Peptidase S24 from Actinomycetes posed a mixed chemical problem at this site: strand backbones offered hydrogen bonds, while exposed aromatic and aliphatic side chains lay among arginines. A binder had to cover the nonpolar surface without stranding the polar groups beside it.

Target sequence: MALWGLAVVRDRSMEPTLYDGDRLLVRYGIRPRVGRLAVVRLPERGLAVKRVTRLESDGWWVERDNPTEGVDSWLVGAIPDDDVVAVVACRVWPPRRRRA

Starting minibinder, 83 residues: DDDDEEEPSGPYALLIRLRRIIARLRAVLGPEYDAFLRLLARTVDRMEADGATSVDDLMAYMMRLAREMGVSRAFRPLKEVQA

Modelled complex:
Amino acid sequence: MALWGLAVVRDRSMEPTLYDGDRLLVRYGIRPRVGRLAVVRLPERGLAVKRVTRLESDGWWVERDNPTEGVDSWLVGAIPDDDVVAVVACRVWPPRRRRA
Amino acid sequence: DDDDEEEPSGPYALLIRLRRIIARLRAVLGPEYDAFLRLLARTVDRMEADGATSVDDLMAYMMRLAREMGVSRAFRPLKEVQA
Repeated sequence: MALWGLAVVRDRSMEPTLYDGDRLLVRYGIRPRVGRLAVVRLPERGLAVKRVTRLESDGWWVERDNPTEGVDSWLVGAIPDDDVVAVVACRVWPPRRRRA
Repeated sequence: DDDDEEEPSGPYALLIRLRRIIARLRAVLGPEYDAFLRLLARTVDRMEADGATSVDDLMAYMMRLAREMGVSRAFRPLKEVQA
């Protein structure tokens, strides 16, 4: 199952990188690279898209791009490998946003 | 800007973008991803033939074609992800 999917972004914690309603192409079953976006399972909150900022000894540190909304590893800690669901390959729709 | 060709990017903008994504991915991915790229290419072709240009149609077309082509293991949609 290390294949592909489409996802719909909800809410604003990754603005201005991603906005509500953005459609993403994602790759399952691969390890993320630092600086890239990943879909992760957050404790008690389900699936979320966040930026991988570093690898810790006990998992991946992920951060939101919008500090005024949502949660990330500063609240929930590092994300274990098993909870990294997919890596974002690109935004399919809409096309490039020219302004933040 | 010489990329202000509004008519070609109007109603077919999604399909044009998807074809560009397919081309880019084929240039950098190995053959083990060919099933997914064929699925996506056939999806774009089928949507164009049917006149379906909305991103809201994309998921349904991909799921139907994945079954028809016998490549359902190449594609598993996620519904929603929280930002």

Structures and binding effects alike were computed, and are presumably fair guesses rather than measurements. At the start, the binder's helices covered target W4, L6, V92 and W93, and its extended C-terminal segment ran along target residues 4 to 10 and 47 to 49. Each design was made from, and compared with, the best so far, called the reference. All mutations were in the binder.

Once V81->T was made, the predicted interaction with the target was undermined. In the binder's short strand, valine had packed against target A7, V9, V39, L47, A48 and V49. Threonine kept the backbone pairing with target V8 and R10 and added a hydrogen bond to the V8 backbone, but packed only against L47 and A48. Although similar in shape, it replaces a methyl with a hydroxyl, which probably suited this nonpolar pocket poorly. Valine was retained.

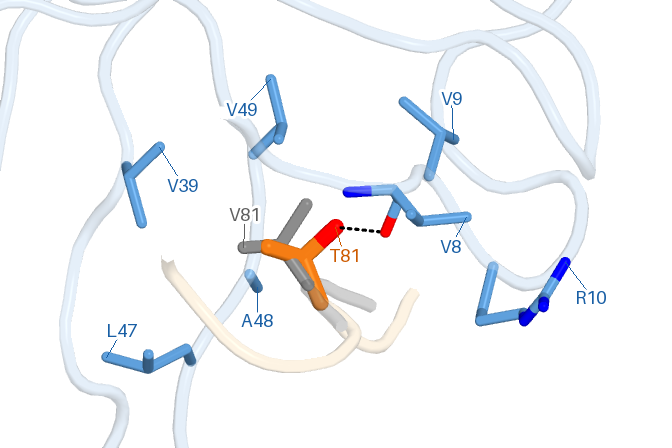
V81->T among target V8, V9, R10, V39 and L47 to V49, with the old side chain gray, the new one orange and target residues blue. Throughout, dashed lines are the polar contacts of just the one model drawn; a bond that most other predictions lack is treated as absent in the text.

The Y33->M mutant was expected to bind the target more avidly than the reference. Tyrosine, in the third helix, had rested on target W4 and hydrogen-bonded to R27. Methionine gave up that bond and lay against target A2, W4 and R27, suggesting that a flexible chain fitted this surface better than a rigid ring. This design became the reference.

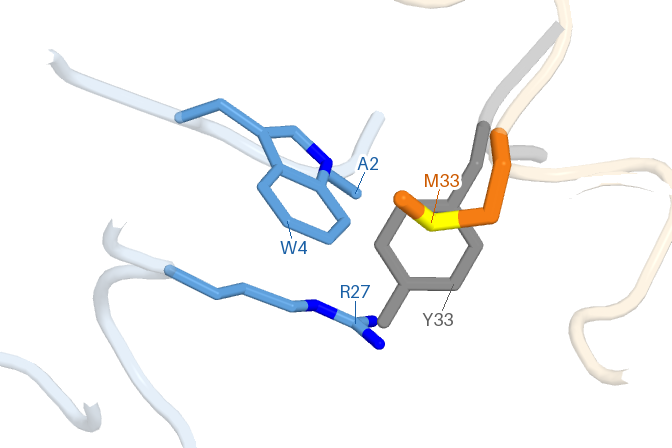
Y33->M beside target A2, W4 and R27.

L14->F with M33->Y was flagged for a possible large loss of affinity. In the second helix, F14 reached target V92 as well as W93, while Y33 met target L3 and W4 and again hydrogen-bonded to R27. Binder R17 gained contact with target W93, but binder A13, L25 and M62 parted from target W93, W4 and L6, respectively. The return to tyrosine undid the preceding gain and probably contributed, but the share due to phenylalanine was not isolated. Neither mutation was kept.

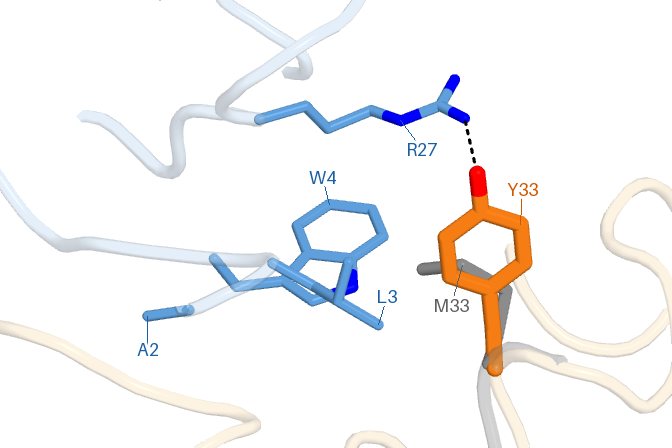
M33->Y with target A2, L3, W4 and R27.

Under the M62->F variant, interaction with the target was predicted to be strongly disfavoured. Methionine in the fourth helix had touched target L6. The mutant could not be placed reliably on the target, so no new contacts could explain the result. The wider, stiffer ring may have fitted poorly against the target or within the binder itself. The reference stood.

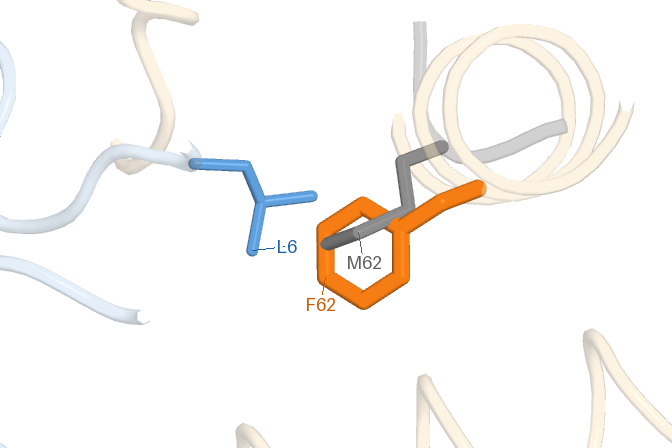
M62->F near target L6.

Checked in silico, V55->M looked like a downgrade. Either side chain at this fourth-helix position lay against target R23 and W93. With methionine, however, binder M62 lost target L6, and binder R17 came close to the like charge of target R91. The longer chain may have shifted how the helices sat, and it was not adopted.

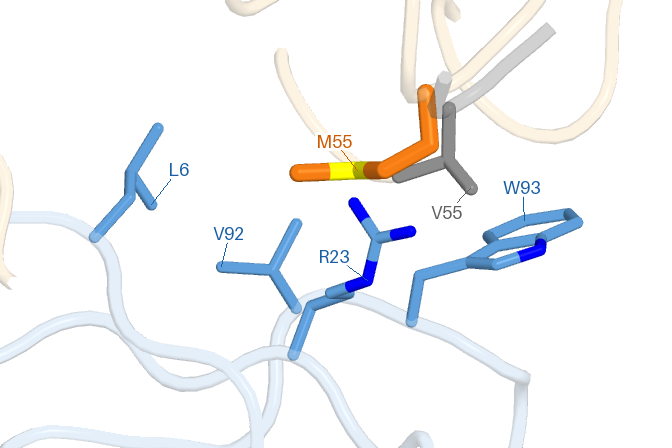
V55->M with target L6, R23, V92 and W93.

The computed annotation for A13->G was affinity-neutral. Alanine in the second helix had leaned on target W93, whereas glycine, lacking the methyl group, scarcely reached it. That small contact apparently contributed little. Alanine stayed in the reference.

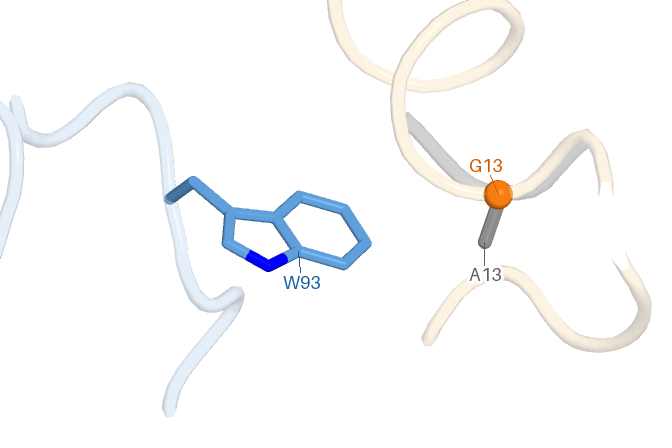
A13->G next to target W93.

Once L78->H and E80->V were introduced, the modelled interaction weakened. L78, in the loop before the binder's strand, had paired with the backbone of target L6 and nestled against A7, V39 and L47. The more polar histidine lost these contacts and lay against target L6 and V8 instead. V80 still touched target R10 but could not form glutamate's salt bridge. Among other shifts, binder R76 lost its backbone hydrogen bond to target Y28. Either mutation could have been responsible, and both were dropped.

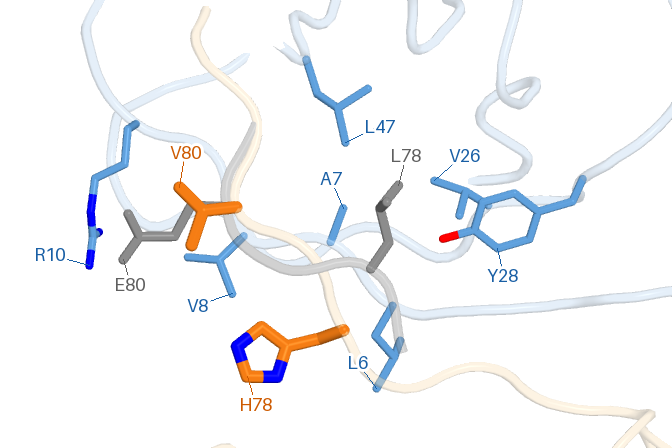
L78->H and E80->V with target L6, A7, V8, R10, V26, Y28 and L47.

The A83->Y mutant was predicted to bind less avidly than the reference. The terminal alanine had made backbone hydrogen bonds to target R10 and S13 and touched M14. Tyrosine kept the S13 bond but exchanged the others for contacts with target R45, K50 and V71, while binder Q82 lost its packing against target A48 and its pairing with V49. Accommodating the ring seemingly pulled the end of the strand out of place, so alanine remained.

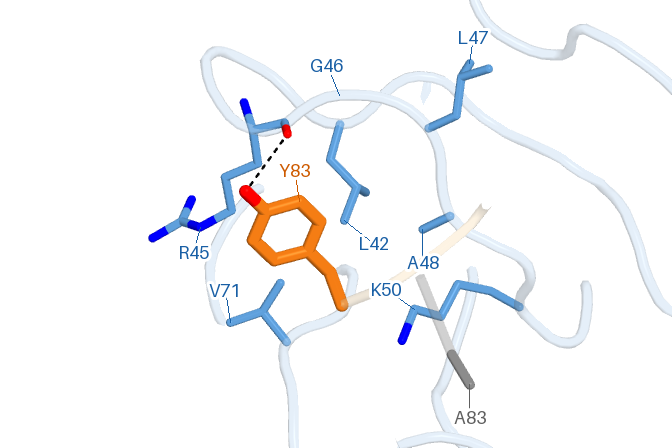
A83->Y, with the old binder laid onto the new pose, near target R45, L47, A48, K50 and V71.

R17->Y with E32->W raised a flag for a possible severe drop in affinity. R17, in the second helix, had hydrogen-bonded to the backbone of target R91 and V92 and rested on P95, whereas E32, in the third, had only grazed target A2. The variant gave no dependable binding geometry. Tyrosine cannot reproduce arginine's array of hydrogen-bond donors, which offered a plausible cause, but the bulky tryptophan could not be excluded. The pair was discarded.

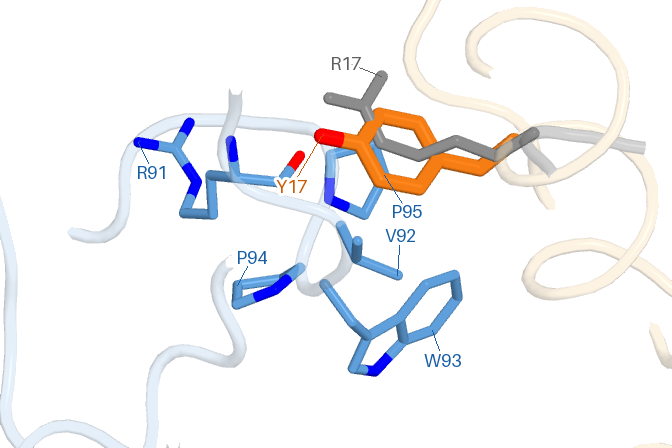
R17->Y, with the variant laid onto the earlier design's pose, beside target R91 to P95.

With R76->M and E80->D, interaction with the target was expected to be disfavoured. In the binder's loop, M76 preserved the backbone hydrogen bonds to target W4 and Y28 and the packing against Y28, but lost arginine's contact with L3. The shorter D80 maintained the salt bridge to target R10, and binder M62 came away from target L6. These modest changes did not single out either mutation, and neither was carried forward.

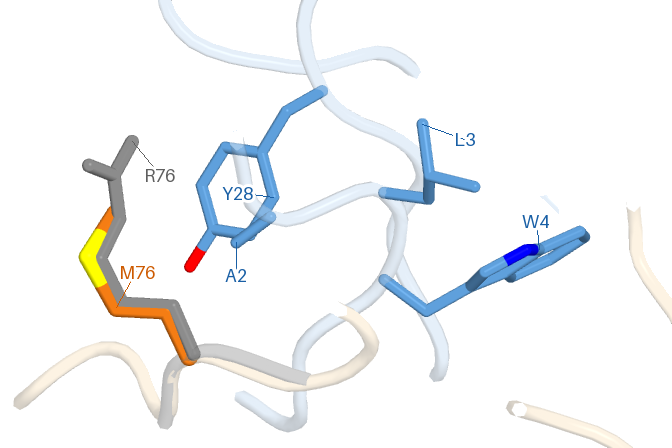
R76->M with target A2, L3, W4 and Y28.

Examined computationally, R73->V appeared to make a poorer binder. This loop arginine had only brushed target M1, A2 and L3, and valine settled against M1. The contacts did not explain the decline, and arginine was kept.

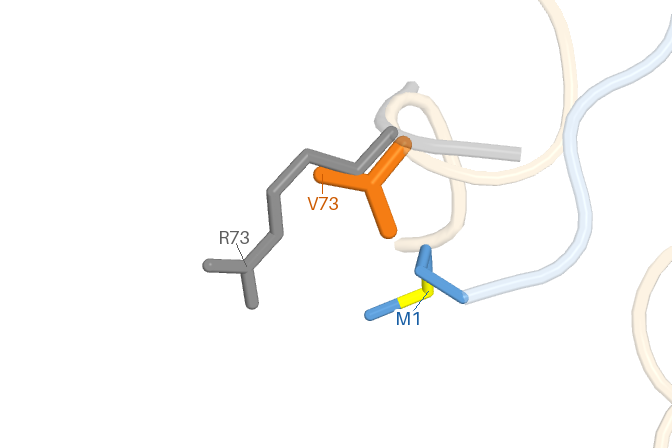
R73->V beside target M1.

M33->E with M59->T was annotated as affinity-enhancing in the prediction. M33 had offered only packing, against target A2, W4 and R27. Glutamate still lay against W4, hydrogen-bonded to it and formed a salt bridge with R27, a natural match for an indole NH beside a positive charge. In the fourth helix, T59 largely withdrew from target L6, and binder M62 lost that contact too. The new polar bonds were the likelier source of the gain, although neither mutation was tested alone. Both entered the new reference.

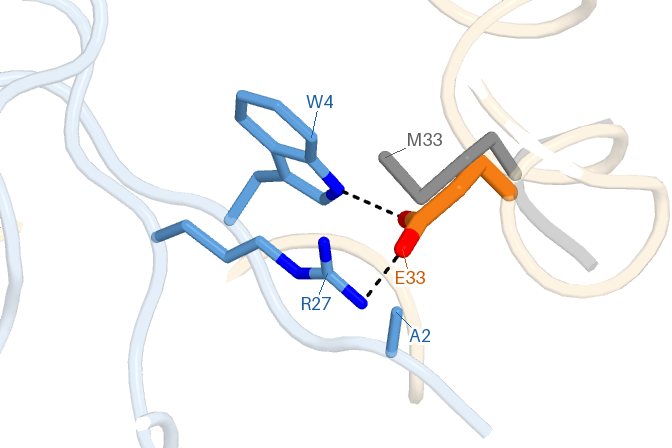
M33->E with target A2, W4 and R27.

Once L14->Y was made, the computed interaction was weaker. Tyrosine packed against target W93 as leucine had, so the contacts gave no clear cause. A large aromatic ring may have been awkward here, consistent with the earlier design containing F14. Leucine was retained.

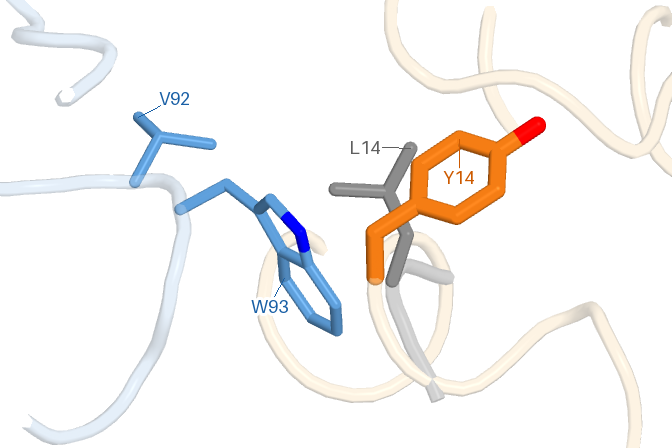
L14->Y beside target V92 and W93.

The K79->G mutant was expected to bind more avidly than the reference. Lysine, just before the binder's strand, had made only glancing contact with target A7 and V8. Glycine formed backbone hydrogen bonds with target L6 and V8. Having no side chain, it probably let the main chain approach closely or adopt a conformation difficult for other residues. This design became the reference.

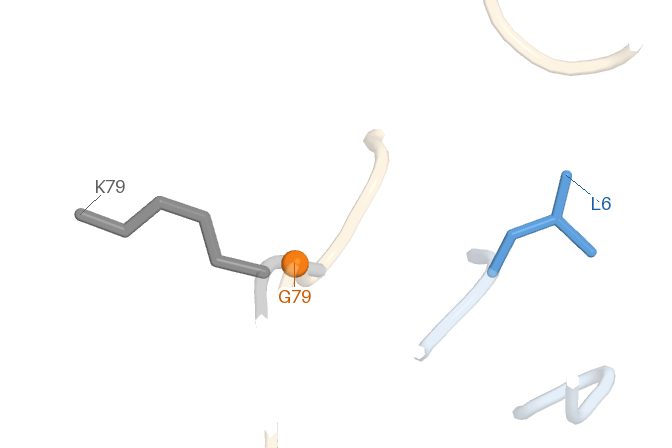
K79->G next to target L6.

L14->V was flagged as possibly making no difference to affinity. The smaller valine preserved leucine's contact with target W93, suggesting that a modest aliphatic side chain was sufficient against this indole. The reference kept leucine.

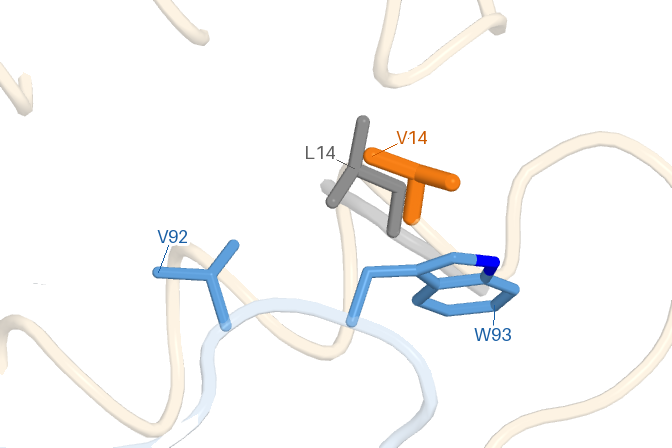
L14->V with target V92 and W93.

Under the E7->I variant, the predicted interaction was essentially unaffected. Glutamate, in the loop after the first helix, had touched target P95 and R96, while isoleucine touched only P95. Neither the charge nor the R96 contact seemed to matter much at this position, and the mutation was not taken up.

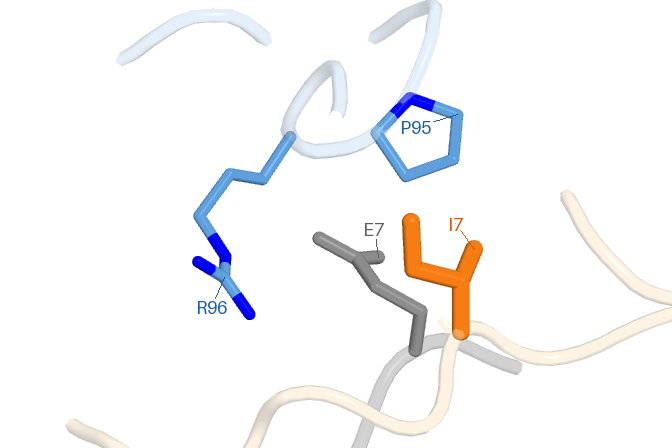
E7->I near target P95 and R96.

Checked in silico, I21->S looked like a step down in binding. Isoleucine in the second helix had covered target C90 and V92, whereas the small, polar serine hardly reached C90. Binder L18 picked up target V92, but binder R17 approached the positive target R91, and binder A35 and A74 lost target M1. The loss of nonpolar cover was the probable cause, and isoleucine stayed.

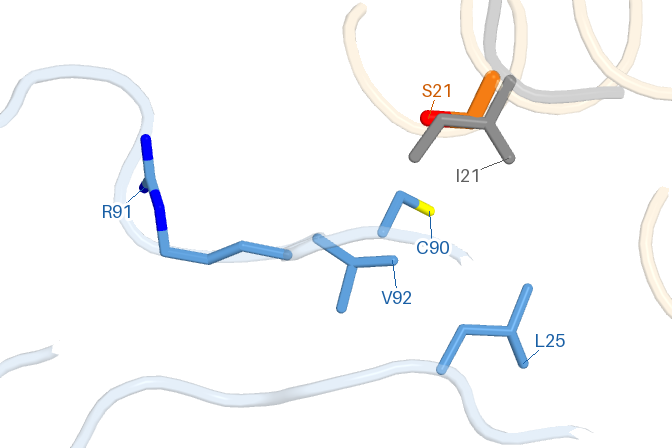
I21->S with target L25, C90, R91 and V92.

The computed annotation for G79->F was strongly affinity-reducing. Phenylalanine kept the backbone hydrogen bond to target V8 but lost the one to L6, and binder A35 and A74 again parted from target M1. Since lysine had also lacked the L6 bond, a large side chain here appeared to hinder close backbone pairing. Glycine was retained.

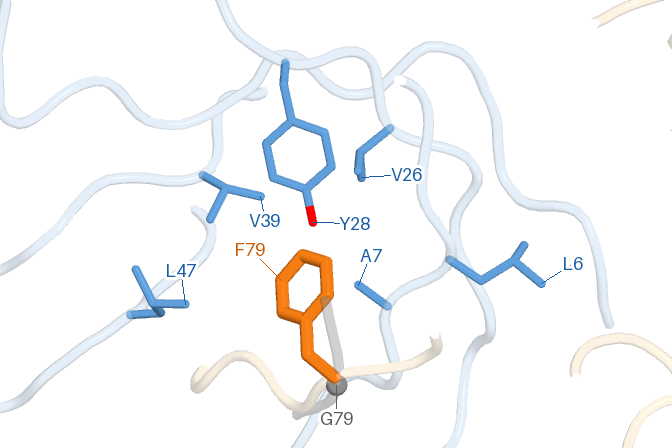
G79->F among target L6, A7, V26, Y28, V39 and L47.

The best design overall was the one produced by K79->G, which differed from the start by Y33->E, M59->T and K79->G. It ranked far above the starting design, and its interface was predicted with confidence.

Final sequence: DDDDEEEPSGPYALLIRLRRIIARLRAVLGPEEDAFLRLLARTVDRMEADGATSVDDLTAYMMRLAREMGVSRAFRPLGEVQA

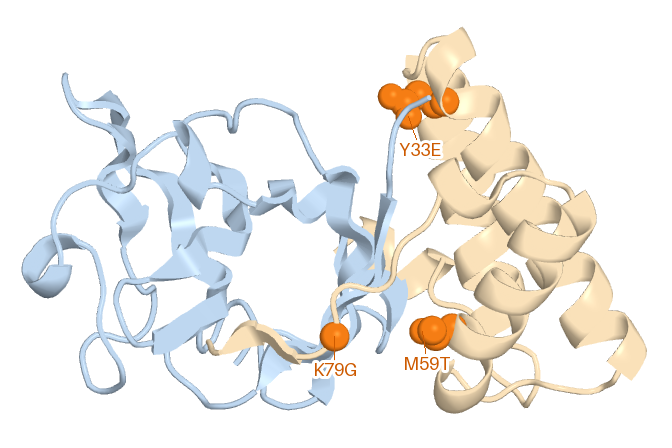
The whole final complex, with the target pale blue, the binder pale orange and side chains that differ from the start as orange spheres.

Taken together, the predictions favoured a binder whose residues 74 to 83 paired closely with the backbone of target W4, L6, V8, R10, L47 and V49. This segment fared best with glycine at 79, a nonpolar valine at 81 and a small alanine at 83. It also kept leucine at 78 against target A7, V39 and L47, glutamate at 80 opposite target R10, and arginine at 76, although these positions were changed only in paired mutations. Arginine was preferred to valine at 73 for no evident reason.

On the helices, the predictions favoured leucine or valine at 14 against target W93 and isoleucine at 21 over target C90 and V92. With less certain attribution, they favoured arginine at 17 for the backbone of target R91 and V92, and glutamate at 33 for target W4 and R27, accompanied by threonine at 59. Binder positions 7 and 13 tolerated the substitutions tried. The changes predicted to be worth avoiding were small polar side chains at 21 and 81, a longer chain at 55, and aromatic rings at 14, 33 and 83 and especially at 62 and 79.